# Side-chain changes in a minibinder against glycine cleavage system H protein

The target was the glycine cleavage system H protein from Rhodospirillales.

Target sequence: MAELFYTQEHQWISIENTVGTVGITDFAQKQLGDLVFVECPEVQKLYYKNEEVAVVESSKAASEVYMPVDGIILEINLILEAKPSLINSDPEGKGWIFRTKISNITDLRQLMDLKNYKSFLEESN

Starting binder sequence: NNSNETEEERLERIKKERQAETAKKRIEKYKKMIKKLEKELAAGKDSKKEFEEKKKFLSYLKIFLPRAKKKLAEVLKELAQ

Computed backbone of the complex, before any changes:
Amino acid sequence: MAELFYTQEHQWISIENTVGTVGITDFAQKQLGDLVFVECPEVQKLYYKNEEVAVVESSKAASEVYMPVDGIILEINLILEAKPSLINSDPEGKGWIFRTKISNITDLRQLMDLKNYKSFLEESN
Amino acid sequence: NNSNETEEERLERIKKERQAETAKKRIEKYKKMIKKLEKELAAGKDSKKEFEEKKKFLSYLKIFLPRAKKKLAEVLKELAQ
């Protein structure tokens, strides 16, 4: 995976050319506990930045997953239908939720890199 | 119905209206899934493994549904302000 960028709502995005792979952070999955259900976005649908694109459910809580940049959904991680716990075991790798065609790649400059995300977590907690 | 609404207030209202619609759709989806699973479990045609899996997931949906209803209530309360 390429370099990760982060949102304040605890999504990550990894970019390869104009395609972004998106999931929730290790911090987010720890806060939620064991995931039991994931509602993925619709393939071939356009979502705007900050639009709810997915939801993850644990026995303890739900977390909305927000679109980090404008884009059209290219694919979803079909493994999560049967194994939502993959997000718990490998949240920032195999636990990816969806892939999107990014509409404007310069919008990534508005997201946090790992250093800034770590600082954000320390200041928030 | 805010004739003197600022653009910032309008955009926030639209965002909350979208959140409410999403929550309503999720509530209906969970209700339908619960109803379907209850019918299937009552029909008695599942294997032992299928029955236990459906029963477990039904128990989770019964947690998810009130959680979604609470989200809707919160968003509607904020819209009323």

All structures and binding effects described here were predicted by computation, and none was measured in an experiment.

## Trial 1: Arg67Asn

The starting binder served as the first template. Its Arg67, on helix 2, formed a salt bridge with target Glu57, hydrogen-bonded to the backbone of target Ser58, Ser59 and Ala61, and lay against Ala61 and Ala62. On the change to asparagine, predicted affinity fell sharply. The variant could not be placed reliably on the target. Asparagine is neutral and was probably too short to span this network.

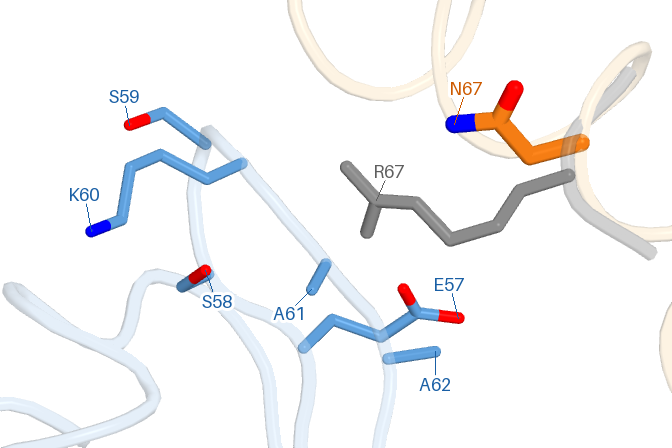
Arg67Asn, with the old side chain in gray, the new one in orange and target residues Glu57 to Ala62 in blue. Each close-up shows one of several predicted models, with close polar atoms joined by dashes; the discussion ignores those that don't recur across predictions.

## Trial 2: Tyr60Thr

Threonine replaced Tyr60, a helix 2 residue that rested against target Val36. Predicted affinity fell steeply, and no dependable binding mode emerged. A small, β-branched side chain would cover less of the valine and might also destabilize the helix.

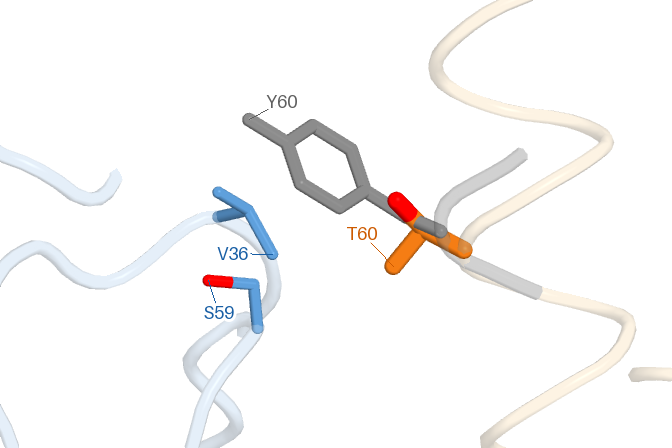
Tyr60Thr beside target Val36 and Ser59.

## Trial 3: Arg67Tyr

Binder Arg67, which engaged target Glu57 and the adjoining turn, was changed to tyrosine. The result was a large fall in predicted affinity, with the binder's placement uncertain. Tyrosine offers bulk and a hydroxyl, but these apparently could not substitute for a charged guanidinium group.

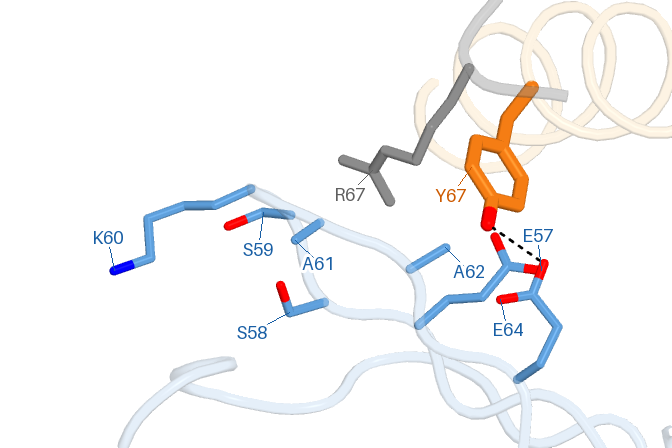
Arg67Tyr with target Glu57 to Ala62 and Glu64.

## Trial 4: Phe64Asp

Phe64 on helix 2 sat against target Val36, Phe37 and Glu57. With aspartate in its place, predicted affinity fell far below the template's, and no reliable complex was obtained. The change likely removed hydrophobic packing while bringing a negative charge near Glu57.

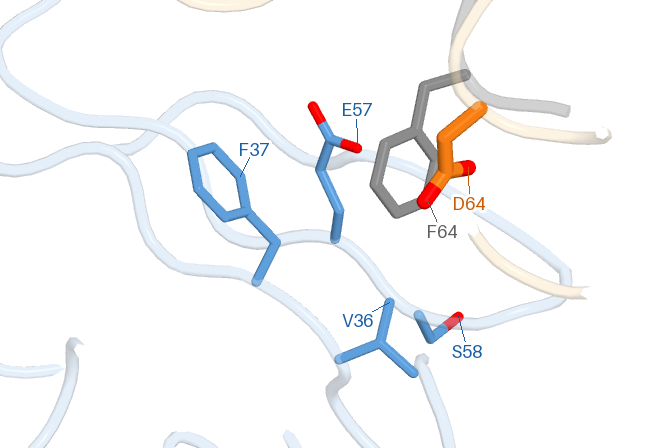
Phe64Asp among target Val36, Phe37, Glu57 and Ser58.

## Trial 5: Phe57Met

Methionine was substituted for helix 2 residue Phe57, which contacted target Phe37. Predicted affinity was essentially unchanged, and the template was kept. Met57 only grazed target Val36, suggesting that the original ring contact was dispensable, at least with another hydrophobic residue there.

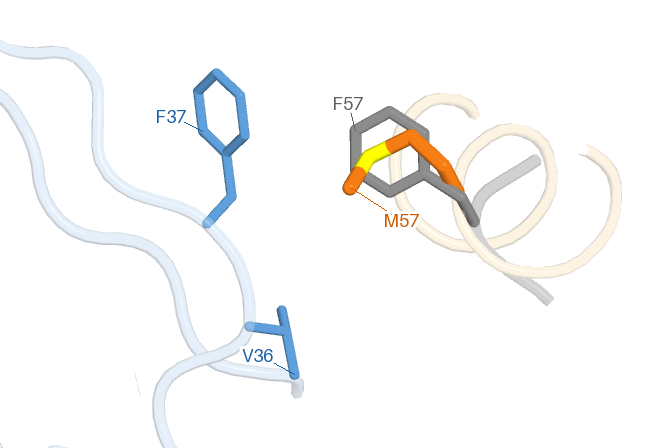
Phe57Met next to target Val36 and Phe37.

## Trial 6: Arg26Asp

On helix 1, Arg26 formed salt bridges with target Glu39 and Glu52 and leaned on target Val55. Changing it to aspartate made predicted affinity fall heavily. The new contacts could not be established, but a carboxylate facing these glutamates would be expected to turn attraction into repulsion.

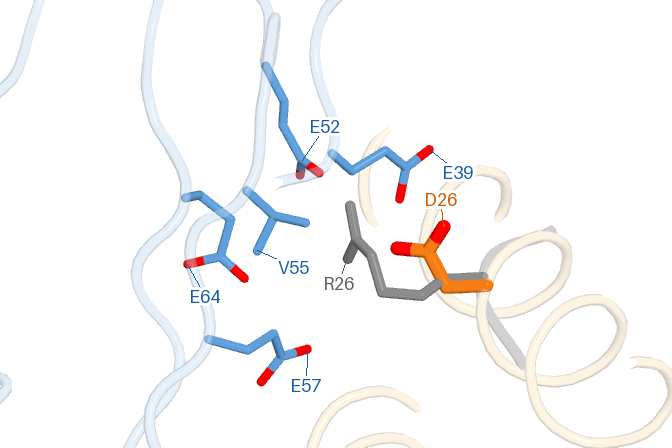
Arg26Asp, superimposed on the template's pose, with target Glu39, Glu52 and Val55.

## Trial 7: Lys29Thr

Lys29 on helix 1, salt-bridged to target Glu39, became threonine. Predicted affinity held about level, so the change was not adopted. Thr29 made no persistent contact, while binder Leu11 and Lys15 gained packing against target Tyr48, and Lys15 hydrogen-bonded to the backbone of target Lys49. Either the salt bridge contributed little or these contacts offset its loss.

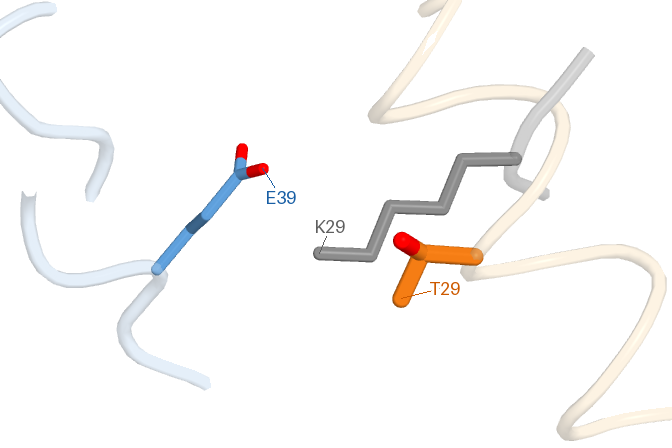
Lys29Thr near target Glu39.

## Trial 8: Arg67Leu

Leucine took the place of binder Arg67, the partner of target Glu57 and the backbone around Ser58. Predicted affinity fell by a wide margin, and the bound arrangement was unresolved. Leucine suits a helix, but its inability to form side-chain hydrogen bonds or a salt bridge probably mattered more.

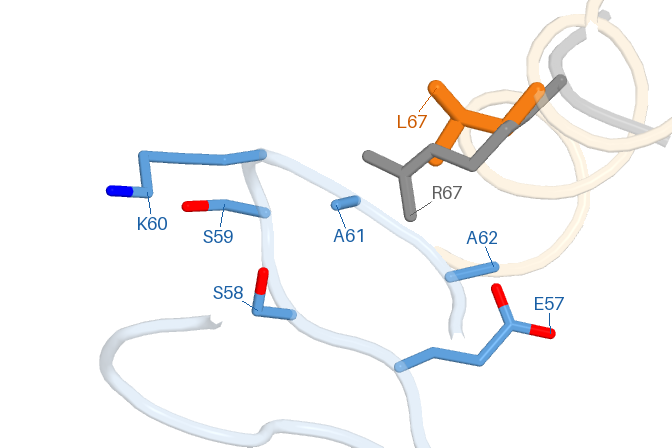
Arg67Leu alongside target Glu57 to Ala62.

## Trial 9: Arg26Pro

This trial put proline at binder Arg26, which contacted target Glu39, Glu52 and Val55. Predicted affinity fell. Pro26 had no lasting contact, although binder Lys15 and Arg18 gained hydrogen bonds to the backbone of target Lys49 and Leu46, respectively, and binder Lys25 paired with target Glu42. Proline removed the original salt bridges and may have strained the helix, but its neutrality could explain why it cost less than aspartate.

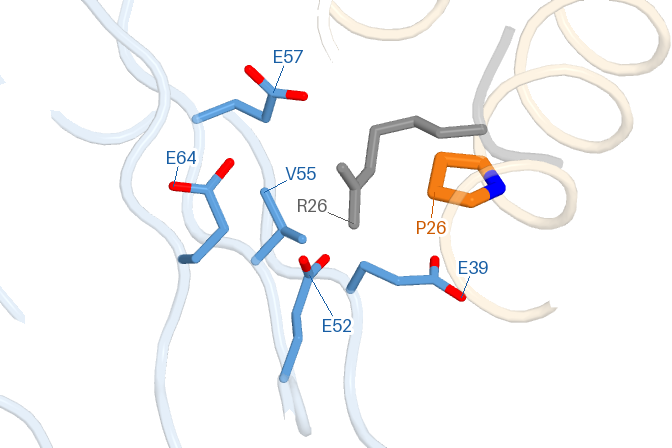
Arg26Pro facing target Glu39, Glu52 and Val55.

## Trial 10: Phe64Arg

Binder Phe64, whose ring met target Val36, Phe37 and Glu57, was exchanged for arginine. A steep fall in predicted affinity followed, with no trustworthy bound structure. Since both charges fared poorly here, the site appeared to need nonpolar packing, despite the nearby glutamate.

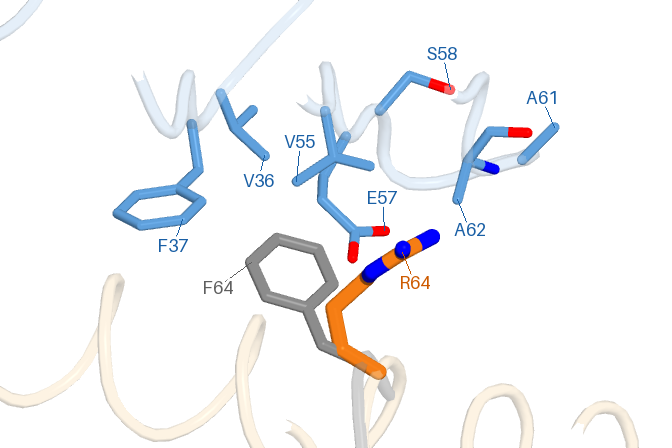
Phe64Arg, overlaid on the template's pose, with target Val36, Phe37, Val55 and Glu57.

## Trial 11: Glu78Lys

Glu78, near the end of helix 2, had no persistent contact with the target and was changed to lysine. Predicted affinity rose, and the variant became the template. Lys78 also made no stable contact, so the interface did not explain the gain. A more favorable overall charge toward this acidic target is one possibility.

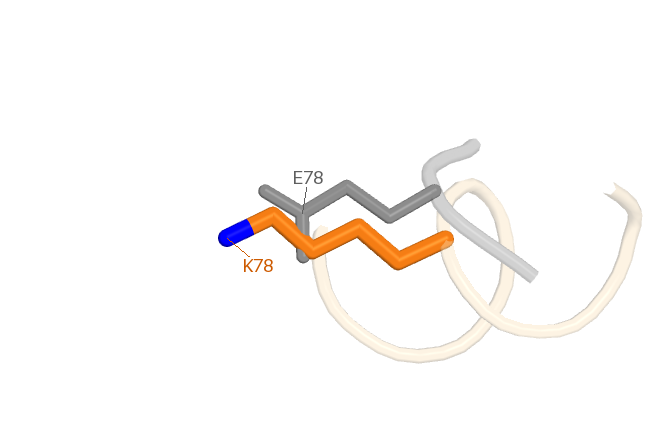
Glu78Lys, with no target residue near enough to be drawn.

## Trial 12: Arg67Val

In the new template, Arg67 still bound target Glu57 and the backbone of Ser58, Ser59 and Ala61. When it became valine, predicted affinity fell greatly and the binding geometry was uncertain. Valine presumably lacked both the reach and the polar groups for this site.

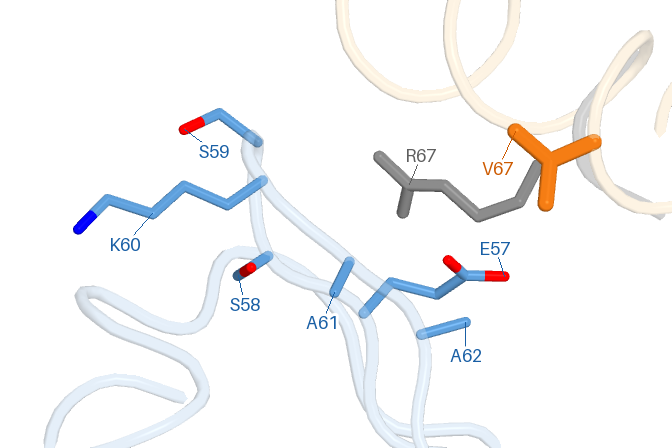
Arg67Val, placed on the template's pose, with target Glu57 to Ala62.

## Trial 13: Tyr30Phe

Tyr30 on helix 1 lay against target Phe37 and hydrogen-bonded to target Glu57. The change to phenylalanine removed only its hydroxyl. Predicted affinity rose, and the change was carried forward. Phe30 kept the Phe37 contact, and binder Gln19 gained packing against target Glu52. The ring seemed to be the useful part, and the hydroxyl's bond may not have repaid the cost of removing it from water.

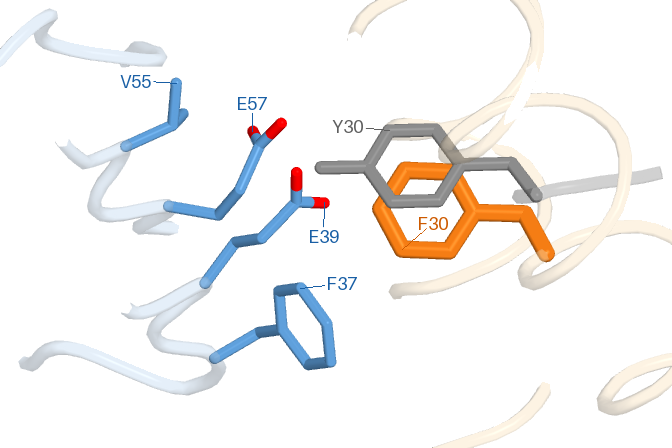
Tyr30Phe with target Phe37, Glu39, Val55 and Glu57.

## Trial 14: Arg18His

Histidine replaced Arg18 on helix 1. On the target, this arginine paired with Glu51, hydrogen-bonded to the Leu46 backbone and rested on Tyr48, close to the like-charged Lys45. Predicted affinity fell sharply. His18 only brushed Glu51, binder Leu11 and Lys15 lost contacts with the target's Tyr48 to Glu51 loop, and binder Lys25 approached target Lys45. The shorter, mostly neutral histidine likely could not anchor this part of the helix.

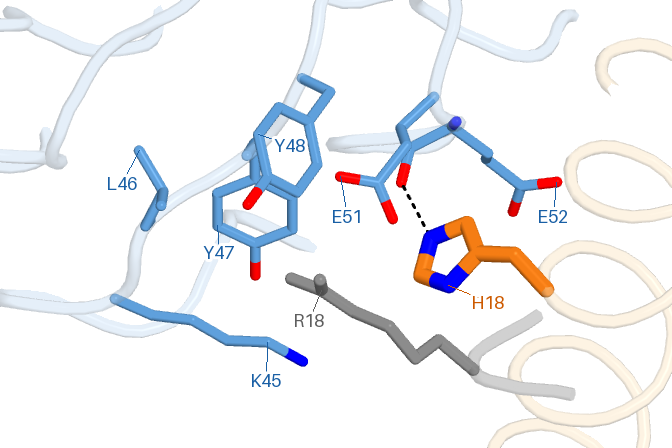
Arg18His near target Lys45, Leu46, Tyr48 and Glu51.

## Trial 15: Arg67Trp

Tryptophan was introduced at binder Arg67, which held target Glu57 and the neighboring backbone. The fall in predicted affinity was large. Trp67 settled against target Val55 and Ala62 without the polar bonds. Binder Phe57 shifted from target Val36 to Phe37, while binder Gln19 and Arg26 lost packing against target Glu52 and Val55, respectively. Nonpolar surface apparently could not compensate for the arginine's network.

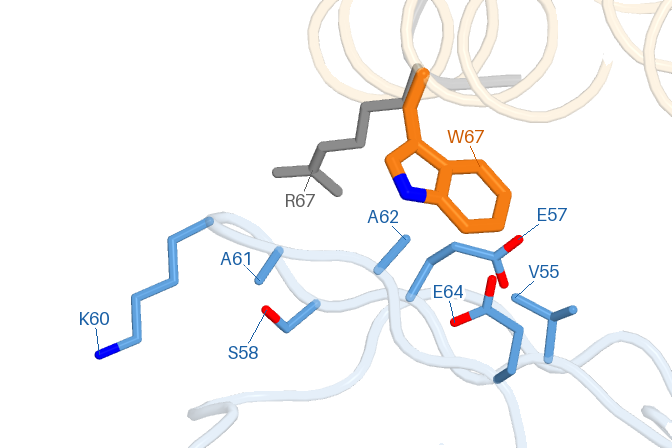
Arg67Trp among target Val55, Glu57, Ser58, Ala61 and Ala62.

## Trial 16: Lys15Glu

Lys15 on helix 1 ran along target Tyr48 and Glu51 and hydrogen-bonded to the backbone of target Lys49. After the change to glutamate, predicted affinity fell markedly. Glu15 made only glancing contact with target Asn50, Glu51 and Glu52. Binder Leu11 left target Tyr48 and binder Arg18 lost its bond to target Leu46, although binder Phe57 gained contact with target Phe37. Repulsion from the target's glutamates probably loosened this end of the interface.

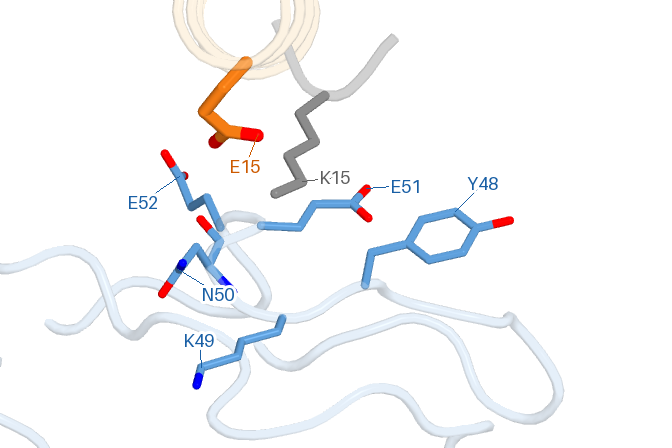
Lys15Glu beside target Tyr48 to Glu52.

## Trial 17: Arg18Lys

Binder Arg18, in contact with target Leu46, Tyr48 and Glu51, was changed to lysine, which has the same charge. Predicted affinity fell far below the template's. Lys18 retained only the Glu51 salt bridge, and binder Leu11, Lys15 and Gln19 lost interactions with target Tyr48, Glu51 and Glu52, respectively. Together with the histidine result, this suggested that arginine's reach and flat, hydrogen-bonding head mattered beyond its charge.

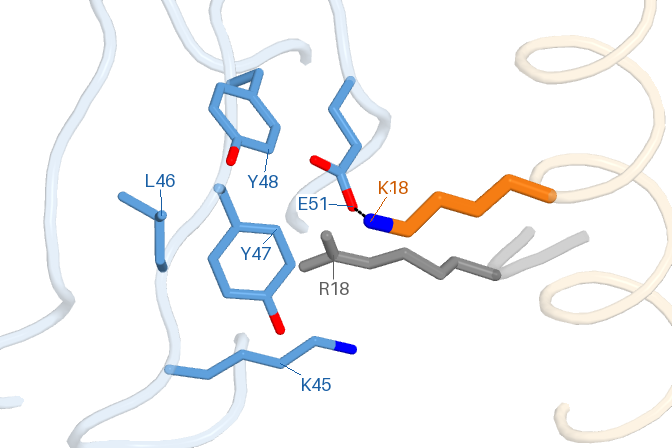
Arg18Lys with target Lys45 to Tyr48 and Glu51.

## Trial 18: Thr22Arg

Thr22 on helix 1, in marginal contact with target Glu39 and Glu52, became arginine. Predicted affinity rose, and the change was kept. Arg22 formed salt bridges with both glutamates, lay against target Val53 and hydrogen-bonded to its backbone. Binder Arg26 also gained contact with target Phe37. The long cationic side chain likely helped by engaging an acidic patch that threonine could scarcely reach.

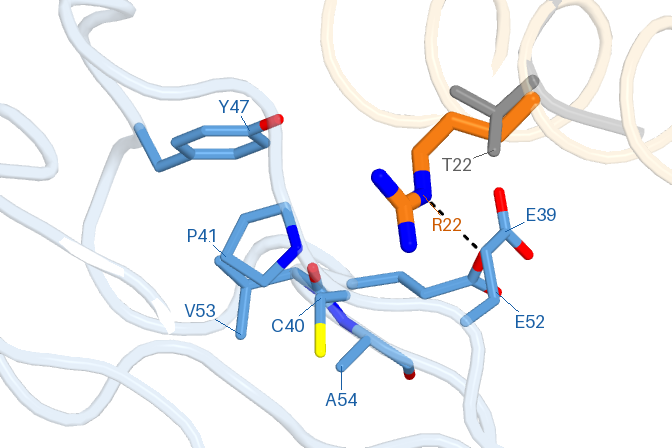
Thr22Arg facing target Glu39, Glu52 and Val53.

## The final design and the target's preferences

The best design combined Glu78Lys, Tyr30Phe and Thr22Arg. Its predicted affinity was far above that of the starting binder, and its interface was modelled with confidence.

Final binder sequence: NNSNETEEERLERIKKERQAERAKKRIEKFKKMIKKLEKELAAGKDSKKEFEEKKKFLSYLKIFLPRAKKKLAEVLKKLAQ

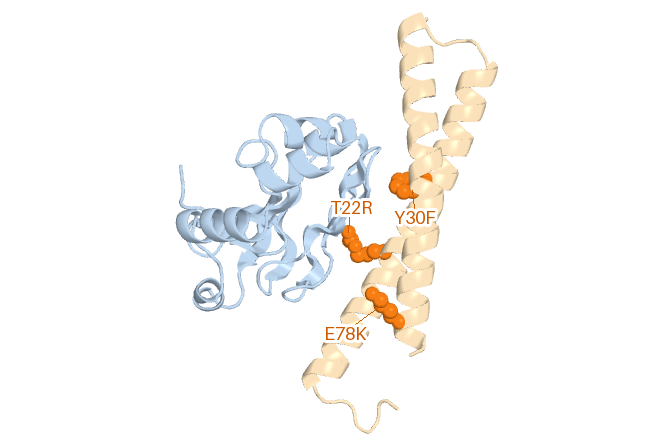
The final complex, with the target in pale blue, the binder in pale orange and the changed side chains Arg22, Phe30 and Lys78 as orange spheres.

The predictions favored arginines that paired with the target's glutamates, often while bonding to its backbone as well. On helix 1, Arg18 engaged target Glu51 and Leu46, while Arg22 and Arg26 shared target Glu39 and Glu52. Binder Lys15 supported the contact with the target's Tyr48 loop. On helix 2, Arg67 held target Glu57 and the adjacent turn, and every replacement tried there was strongly disfavored.

The target's Val36 and Phe37 patch favored aromatic cover from binder Phe30, Tyr60 and Phe64, with phenylalanine preferred to tyrosine at position 30. Binder positions 29 and 57 tolerated threonine and methionine, respectively, and lysine was preferred to glutamate at position 78, away from the interface.

The predictions argued against acidic residues at binder positions 15 and 26, proline at 26, threonine at 60 and either charge at 64. They also argued against replacing Arg67 or Arg18, where even the conservative Arg18Lys change cost much of the predicted affinity.